Engineer: The target is the DUF5348 domain-containing protein from Alicyclobacillus: MQRAVLRYLKEYDRWVAEVGEEMFSLHCGEGFELHMGRRKVPCRIEMGRTWYVIMEDIPLVLMQNRTYRISIDL

The starting binder is this nanobody: QVQLVESGGGLVQAGGSLRLSCAASGFTSSNLLMRWYRQAPGKEREWVAAIKYTNGRTYYADSVKGRFTISRDNAKNTVYLQMNSLKPEDTAVYYCNVLDMPDYSRGRIYWGQGTQVTVSA

In silico complex, binder last:
């Protein structure tokens, strides 16, 4: 698991994990841990009509204009 | 290997215009997203505009729409930012940035050194 910054690239309609100067596109069904203060919450990214994540069995849409700190196996 | 060199910054009065250039070299793929960012003193770096190298499609931050125009010259590997109707709030160091994503699965980000733009009242 590596620490990364999760960011939406509007130009590619893709969520990417940034590690330093490298980026990796997330694919549908890919898992990661979302950092929420001290907690690391298991998530899975999915594509329906738009991108969303399943966070502890709850679907939600991340804000596309915000970045998120994550841990991910790349 | 990849180099980005910005130019065209300077001092300009409010309401004036300025054109920034970013000369790019050393890229090995054609799937590039060429971008401008800016950073004002005491603020976080913010995205300004982007252009796709292959098809010229452009994207703008809301704060600059209608005032700034990003363009490219692929023969010179150069991206331009035409800044019109400048405001003191546009004062910042402007950075050229390239995202190179040759296969849409993996990419690399490159940053230029920046060029200062100062807009006086």
């Amino acid at each position: 698991m590596q620490r990364a910054v999760l960011r939406y690239l509007k130009e590619y309609d893709r969520w990417v994990a940034e590690v330093g100067e490298e980026m990796f596109s997330l694919h549908c069904g890919e898992g990661f841990e979302l950092h929420m203060g001290r907690r690391k919450v298991p998530c899975r990214i999915e594509m329906g009509r738009t991108w969303y994540v399943i966070m502890e069995d709850i679907p939600l849409v991340l804000m596309q204009n915000r970045t998120y700190r994550i841990s991910i196996d790349l | 290997q990849v180099q980005l060199v910005e130019s065209g910054g300077g001092l300009v009065q409010a309401g004036g215009s300025l054109r920034l250039s970013c000369a790019a070299s050393g890229f090995t793929s054609s799937n590039l997203l060429m971008r401008w960012y800016r950073q004002a003193p005491g603020k976080e770096r913010e995205w300004v505009a982007a252009i796709k190298y292959t098809n010229g499609r452009t994207y703008y931050a809301d704060s600059v729409k209608g005032r700034f125009t990003i363009s490219r010259d692929n023969a010179k590997n150069t991206v331009y930012l035409q800044m019109n109707s400048l405001k003191p709030e546009d004062t910042a160091v402007y950075y050229c940035n390239v995202l190179d994503m040759p296969d849409y699965s993996r990419g690399r980000i490159y940053w230029g050194q920046g060029t200062q733009v100062t807009v006086s009242a």

How does it sit?

Analyst: It has no reliable placement on the target. All structures and binding outcomes here are computed, not measured. Numbering is sequential along each chain, not an antibody scheme. Substitutions are always in the binder, and the parent is the best design so far.

Engineer: What does N31S+G107L do to affinity?

Analyst: Predicted affinity decreases. With these CDR1 and CDR3 changes the binder still has no settled pose, so contacts can't explain the drop.

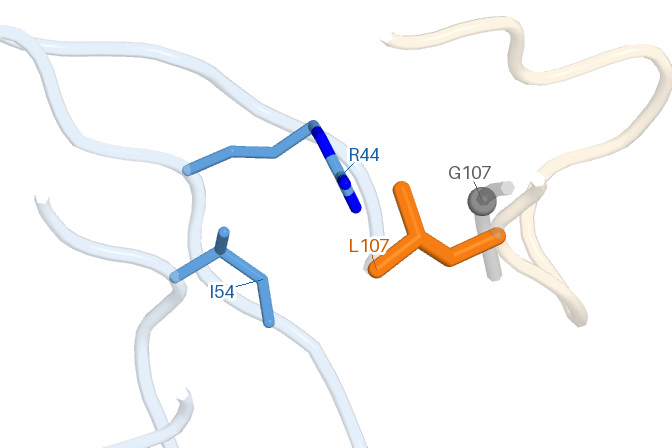
G107L near target R44 and I54, the old binder laid onto the new pose, with the old side chain gray, the new one orange and target residues blue. Each close-up shows one of several predicted models, with close polar atoms joined by dashes; the text follows the consensus of the predictions, so the two can differ.

Engineer: Is G107A likely to gain or lose affinity?

Analyst: Lose, by prediction. The added methyl group restricts a flexible glycine position, but no dependable interface shows whether that matters.

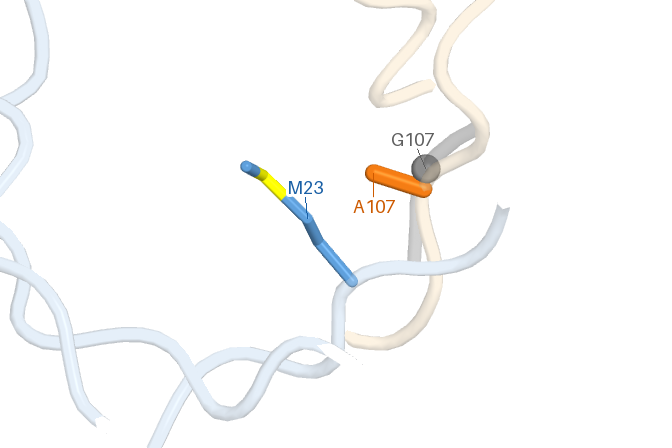
G107A with target M23.

Engineer: Would R106F, in CDR3, disrupt binding?

Analyst: No, predicted binding is about level. A pose does emerge, with the ring against target E22 and F24, but the substitution isn't kept.

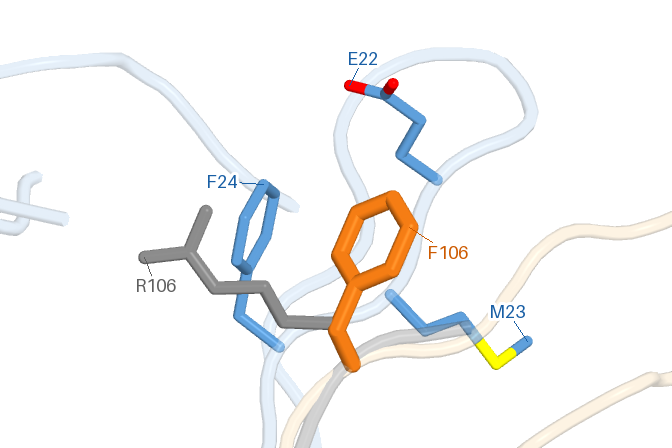
R106F with target E22, M23 and F24.

Engineer: Does R106T undermine the parent?

Analyst: Yes, modelled binding weakens. Threonine is short and uncharged, but the placement stays uncertain and the cause unclear.

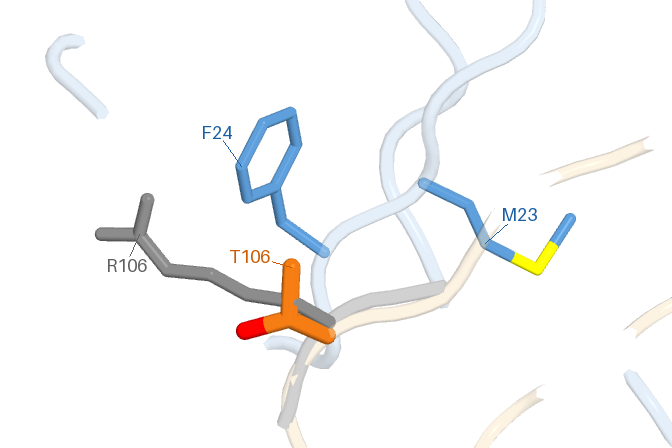
R106T with target M23 and F24.

Engineer: How does K52G+L99M affect affinity?

Analyst: Computed affinity falls. CDR2 loses a lysine and CDR3 gains a more flexible hydrophobic residue, again without a trustworthy pose.

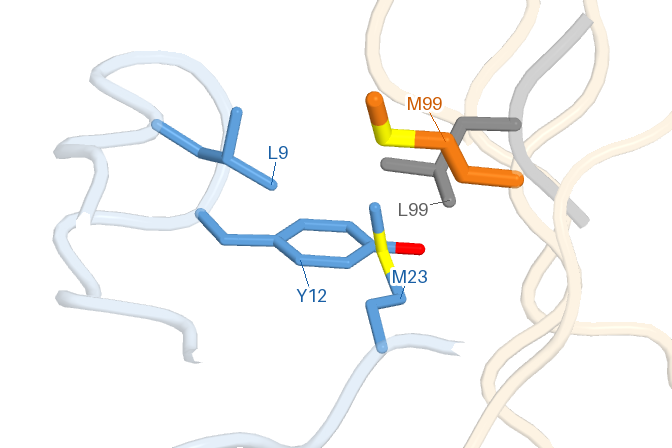
L99M with target L9, Y12 and M23.

Engineer: Should K52S+R106L gain or lose?

Analyst: It is expected to lose affinity. Two positive charges go and the binder remains unplaced, so the starting design is still the parent.

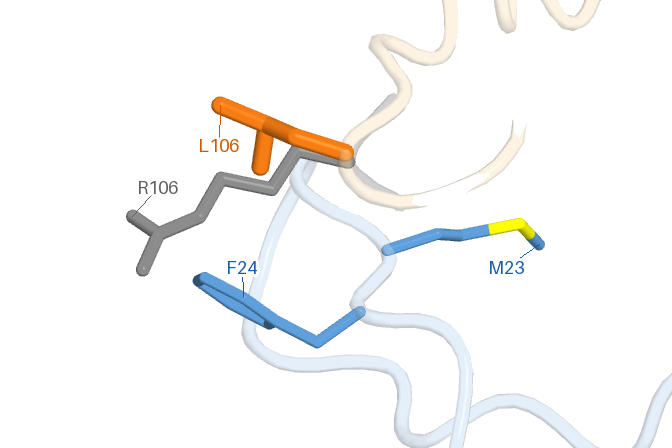
R106L with target M23 and F24.

Engineer: Would I109Q disrupt binding?

Analyst: No, it enhances predicted binding and becomes the parent. CDR3 now has a defined position. Q109 hydrogen-bonds to target E18 and E21, pairs backbone to backbone with E21, and rests against E21 and M23. Its amide can donate hydrogen bonds to carboxylates, which isoleucine cannot, and that probably anchors the loop.

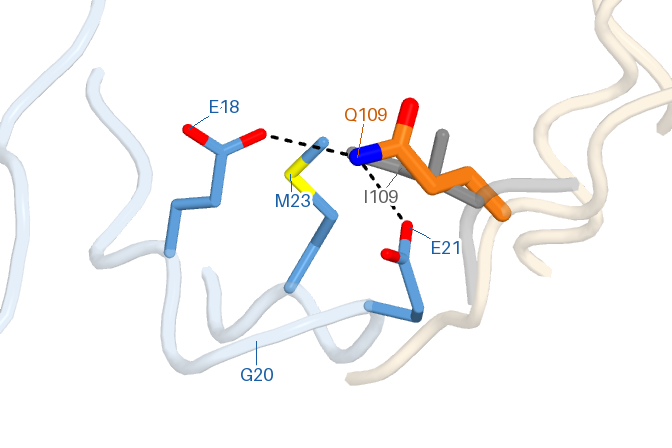
I109Q with target E18, G20, E21 and M23.

Engineer: Does G107Y undercut what this parent does well?

Analyst: Yes, predicted binding drops sharply. G107 makes a backbone hydrogen bond with target M23, and with tyrosine there the whole pose becomes uncertain. The ring may lack room in this version of the loop.

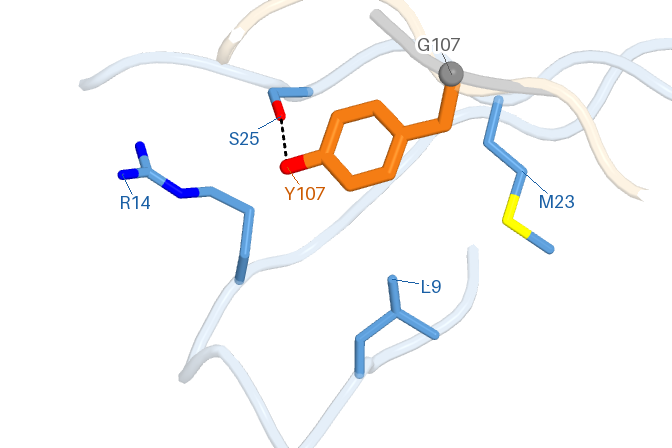
G107Y with target L9, R14, M23 and S25.

Engineer: What is the effect of K52F+S105D?

Analyst: Predicted affinity increases, and both are kept. F52 lies against target E11 and Y12 as lysine did, but gives up a hydrogen bond to the E11 backbone. D105 preserves serine's backbone pairing with target S25 and hydrogen bond to H27. Binder L99 also reaches Y12. Better packing around Y12 may help, though neither substitution is isolated.

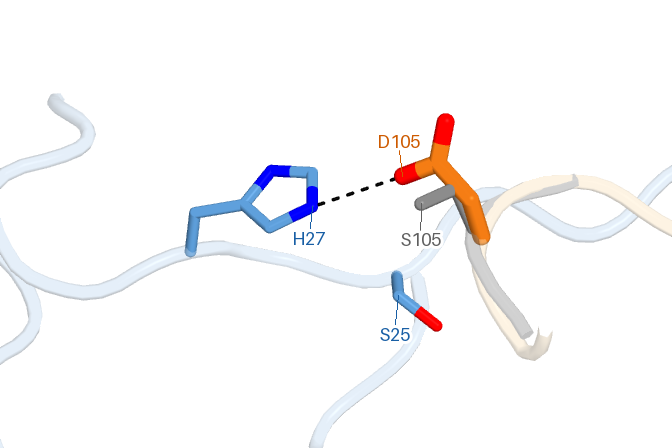
S105D with target S25 and H27.

Engineer: Is Y59F+L99S+D105E likely to gain or lose?

Analyst: Likely to lose, in the model. F59 in CDR2 still touches target E11, and E105 keeps the bonds to S25 and H27. The smaller S99 holds target M23 but lets go of Y12. Binder Q109 and framework W111 lose hydrogen bonds to target E21, which a new salt bridge from binder R108 to E21 apparently doesn't offset.

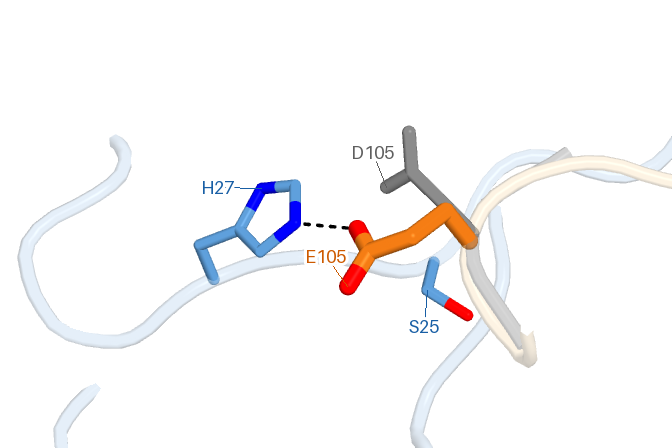
D105E with target S25 and H27.

Engineer: Would R35T+F52L+G107A disrupt binding?

Analyst: Yes, severely, in the prediction. R35 in CDR1 only grazes target L9, E11 and M23, and threonine makes no lasting contact. L52 retains target Y12 but loses E11, while A107 keeps the backbone bond to M23. Binder Q109 and W111 again lose hydrogen bonds to E21, suggesting that this anchor matters.

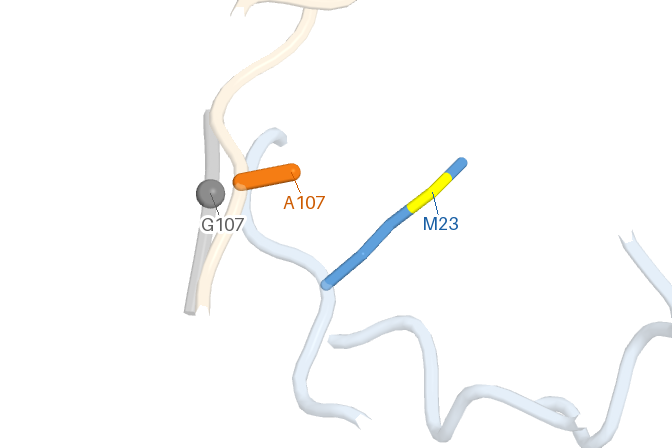
G107A with target M23.

Engineer: Does M101Q+Y104P+G107Y undermine the parent?

Analyst: No, it builds on it in predicted binding, and all three carry forward. Y107 keeps the backbone bond to target M23, packs against L9, Y12, V16 and M23, and hydrogen-bonds to S25. Q101 touches Y12 as methionine did. P104 retains a backbone hydrogen bond to S25, but positions 104 and 99 both leave Y12.

Tyrosine at 107 fared badly alone in an earlier parent. Removing the bulky Y104 may free space for it, or proline may reshape the loop, but no variant separates these possibilities.

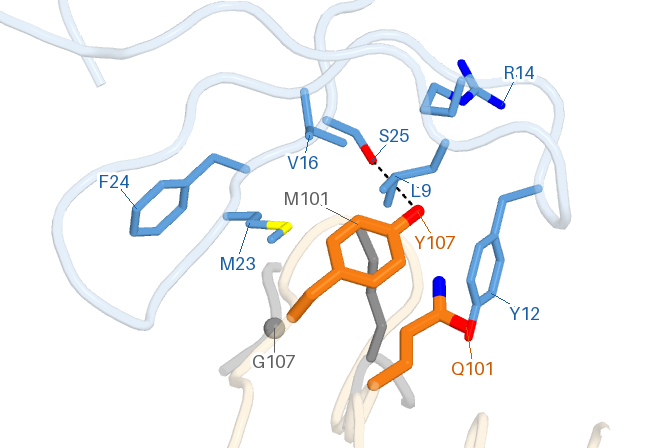
G107Y and M101Q with target L9, Y12, V16, M23 and S25.

Engineer: What happens to affinity with F52T+P104S+D105L?

Analyst: Predicted affinity falls steeply, and no reliable pose remains. Threonine removes the ring from target E11 and Y12, serine relaxes proline's constraint, and leucine's side chain cannot hydrogen-bond to target H27. Any of these could contribute.

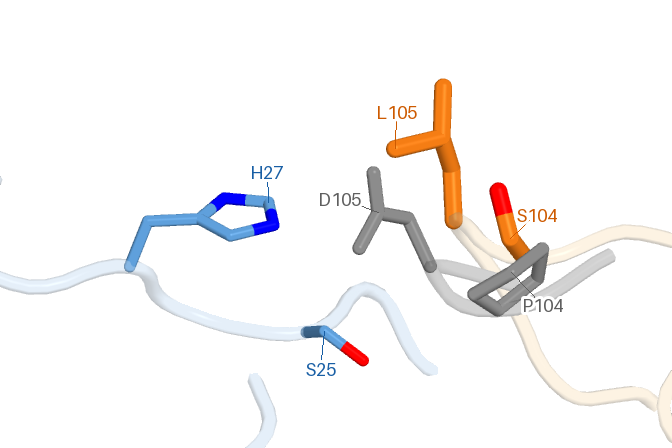
D105L and P104S with target S25 and H27.

Engineer: Would you expect Y53R+P102L to gain or lose?

Analyst: It is predicted to gain affinity, making it the parent. Neither CDR2 position 53 nor CDR3 position 102 steadily touches the target before or after, so contacts don't explain it. Loop shape or attraction to the acidic site might contribute.

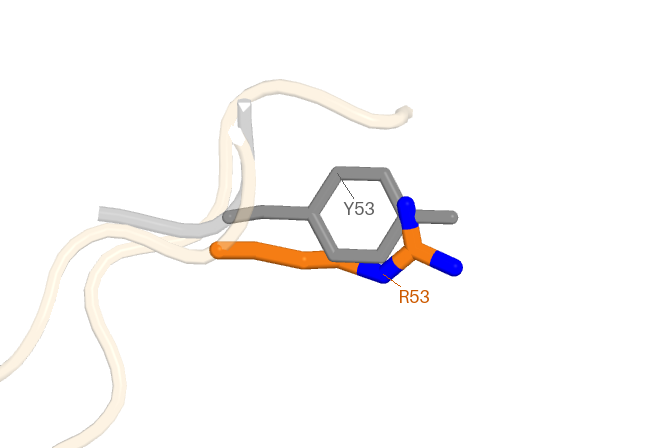
Y53R, with no target residue close enough to draw.

Engineer: Would D105E+Y107V+Q109I disrupt binding?

Analyst: Yes, modelled binding is much weaker and the placement becomes unreliable. Valine probably can't span target L9, Y12, V16 and M23, and isoleucine lacks the amide that bonds to E18 and E21. E105 preserved its contacts earlier, so it seems the lesser suspect.

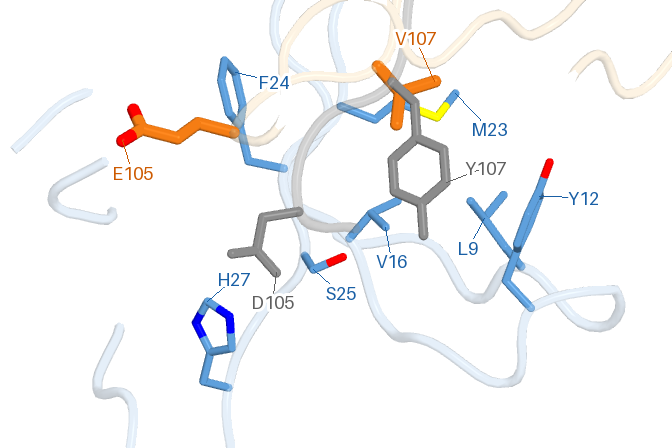
Y107V and D105E, laid onto the parent's pose, with target L9, Y12, V16, M23, S25 and H27.

Engineer: Does L33W+Y59V undermine the parent?

Analyst: Yes, computed binding declines. W33 in CDR1 keeps leucine's packing on target E11 and Y12 and adds a hydrogen bond to Y12, while V59 shifts from E11 to target K10. Other contacts appear, including a salt bridge from binder R35 to E11. But binder F52 loses both E11 and Y12, and P104 its bond to target S25. The larger tryptophan may crowd F52 out.

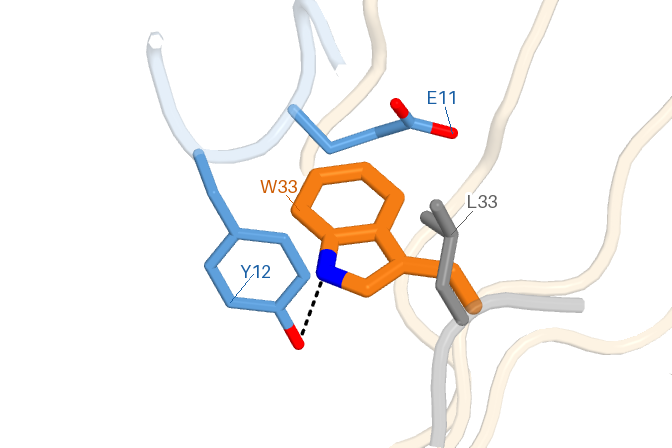
L33W with target E11 and Y12.

Engineer: How does D103S affect affinity?

Analyst: There is no discernible predicted effect, so the parent stays. Neither residue at this CDR3 position holds a target contact. Binder D105 gains packing on target S25, while P104 loses its hydrogen bond to S25 and Q109 one to E21.

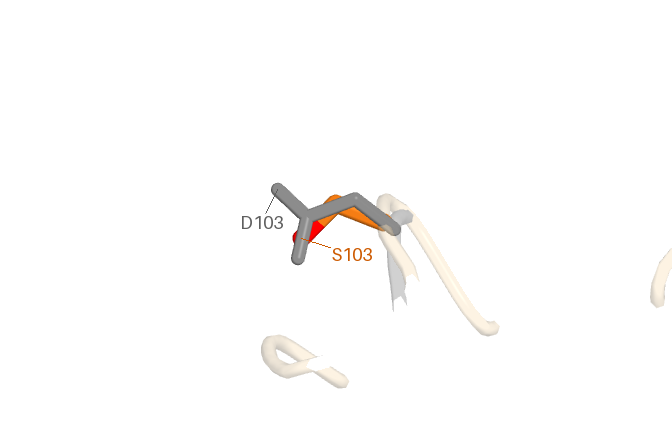
D103S, with no target residue near enough to show.

Engineer: Is L33I+L99E+P104I likely to gain or lose?

Analyst: It is predicted to lose heavily, with no dependable pose. E99 puts a charge where leucine meets hydrophobic target L9 and M23, a plausible cause. Changing L33 beside target E11 and Y12, or P104 beside S25, could also hurt.

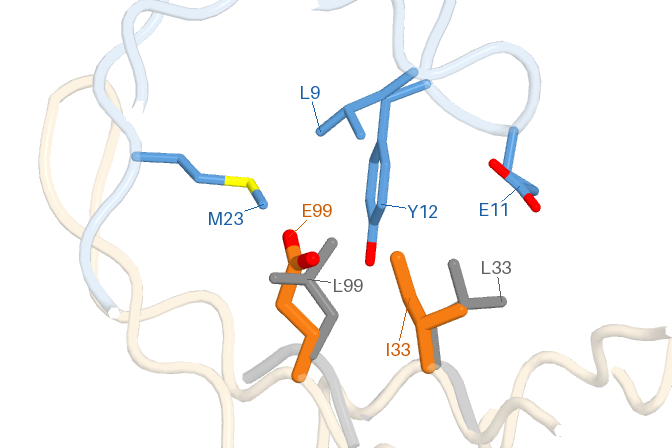
L99E and L33I, laid onto the parent's pose, with target L9, E11, Y12 and M23.

Engineer: Which design is best overall?

Analyst: The one with K52F+Y53R+M101Q+P102L+Y104P+S105D+G107Y+I109Q. Its predicted binding is far better than the start's, with a confidently modelled interface: QVQLVESGGGLVQAGGSLRLSCAASGFTSSNLLMRWYRQAPGKEREWVAAIFRTNGRTYYADSVKGRFTISRDNAKNTVYLQMNSLKPEDTAVYYCNVLDQLDPDRYRQYWGQGTQVTVSA

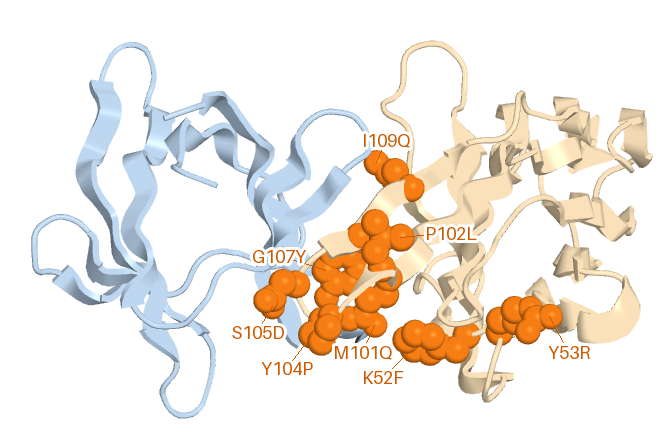
The final complex, target pale blue and binder pale orange, with side chains that differ from the start as orange spheres.

Engineer: What does this target want from a binder?

Analyst: The predictions favor a CDR3 running along the target's strand, with binder 105, 107 and 109 pairing their backbones with S25, M23 and E21. Q109 has the clearest support, supplying an amide for target E18 and E21, while binder W111 also bonds to E21. Binder D105 provides a polar partner for H27, R108 a salt bridge to E22, and R106 packing on F24.

The hydrophobic patch of target L9, Y12, V16 and M23 suits tyrosine at 107, so far only alongside Q101 and P104, with leucine at 99 nearby. Binder L33, F52 and Y59 cover target E11, the first two also meeting Y12.

The predictions argue against losing the amide at 109 and, more tentatively because these changes came in groups, against polar residues at 99, shrinking F52 or Y107, and extra bulk at 33.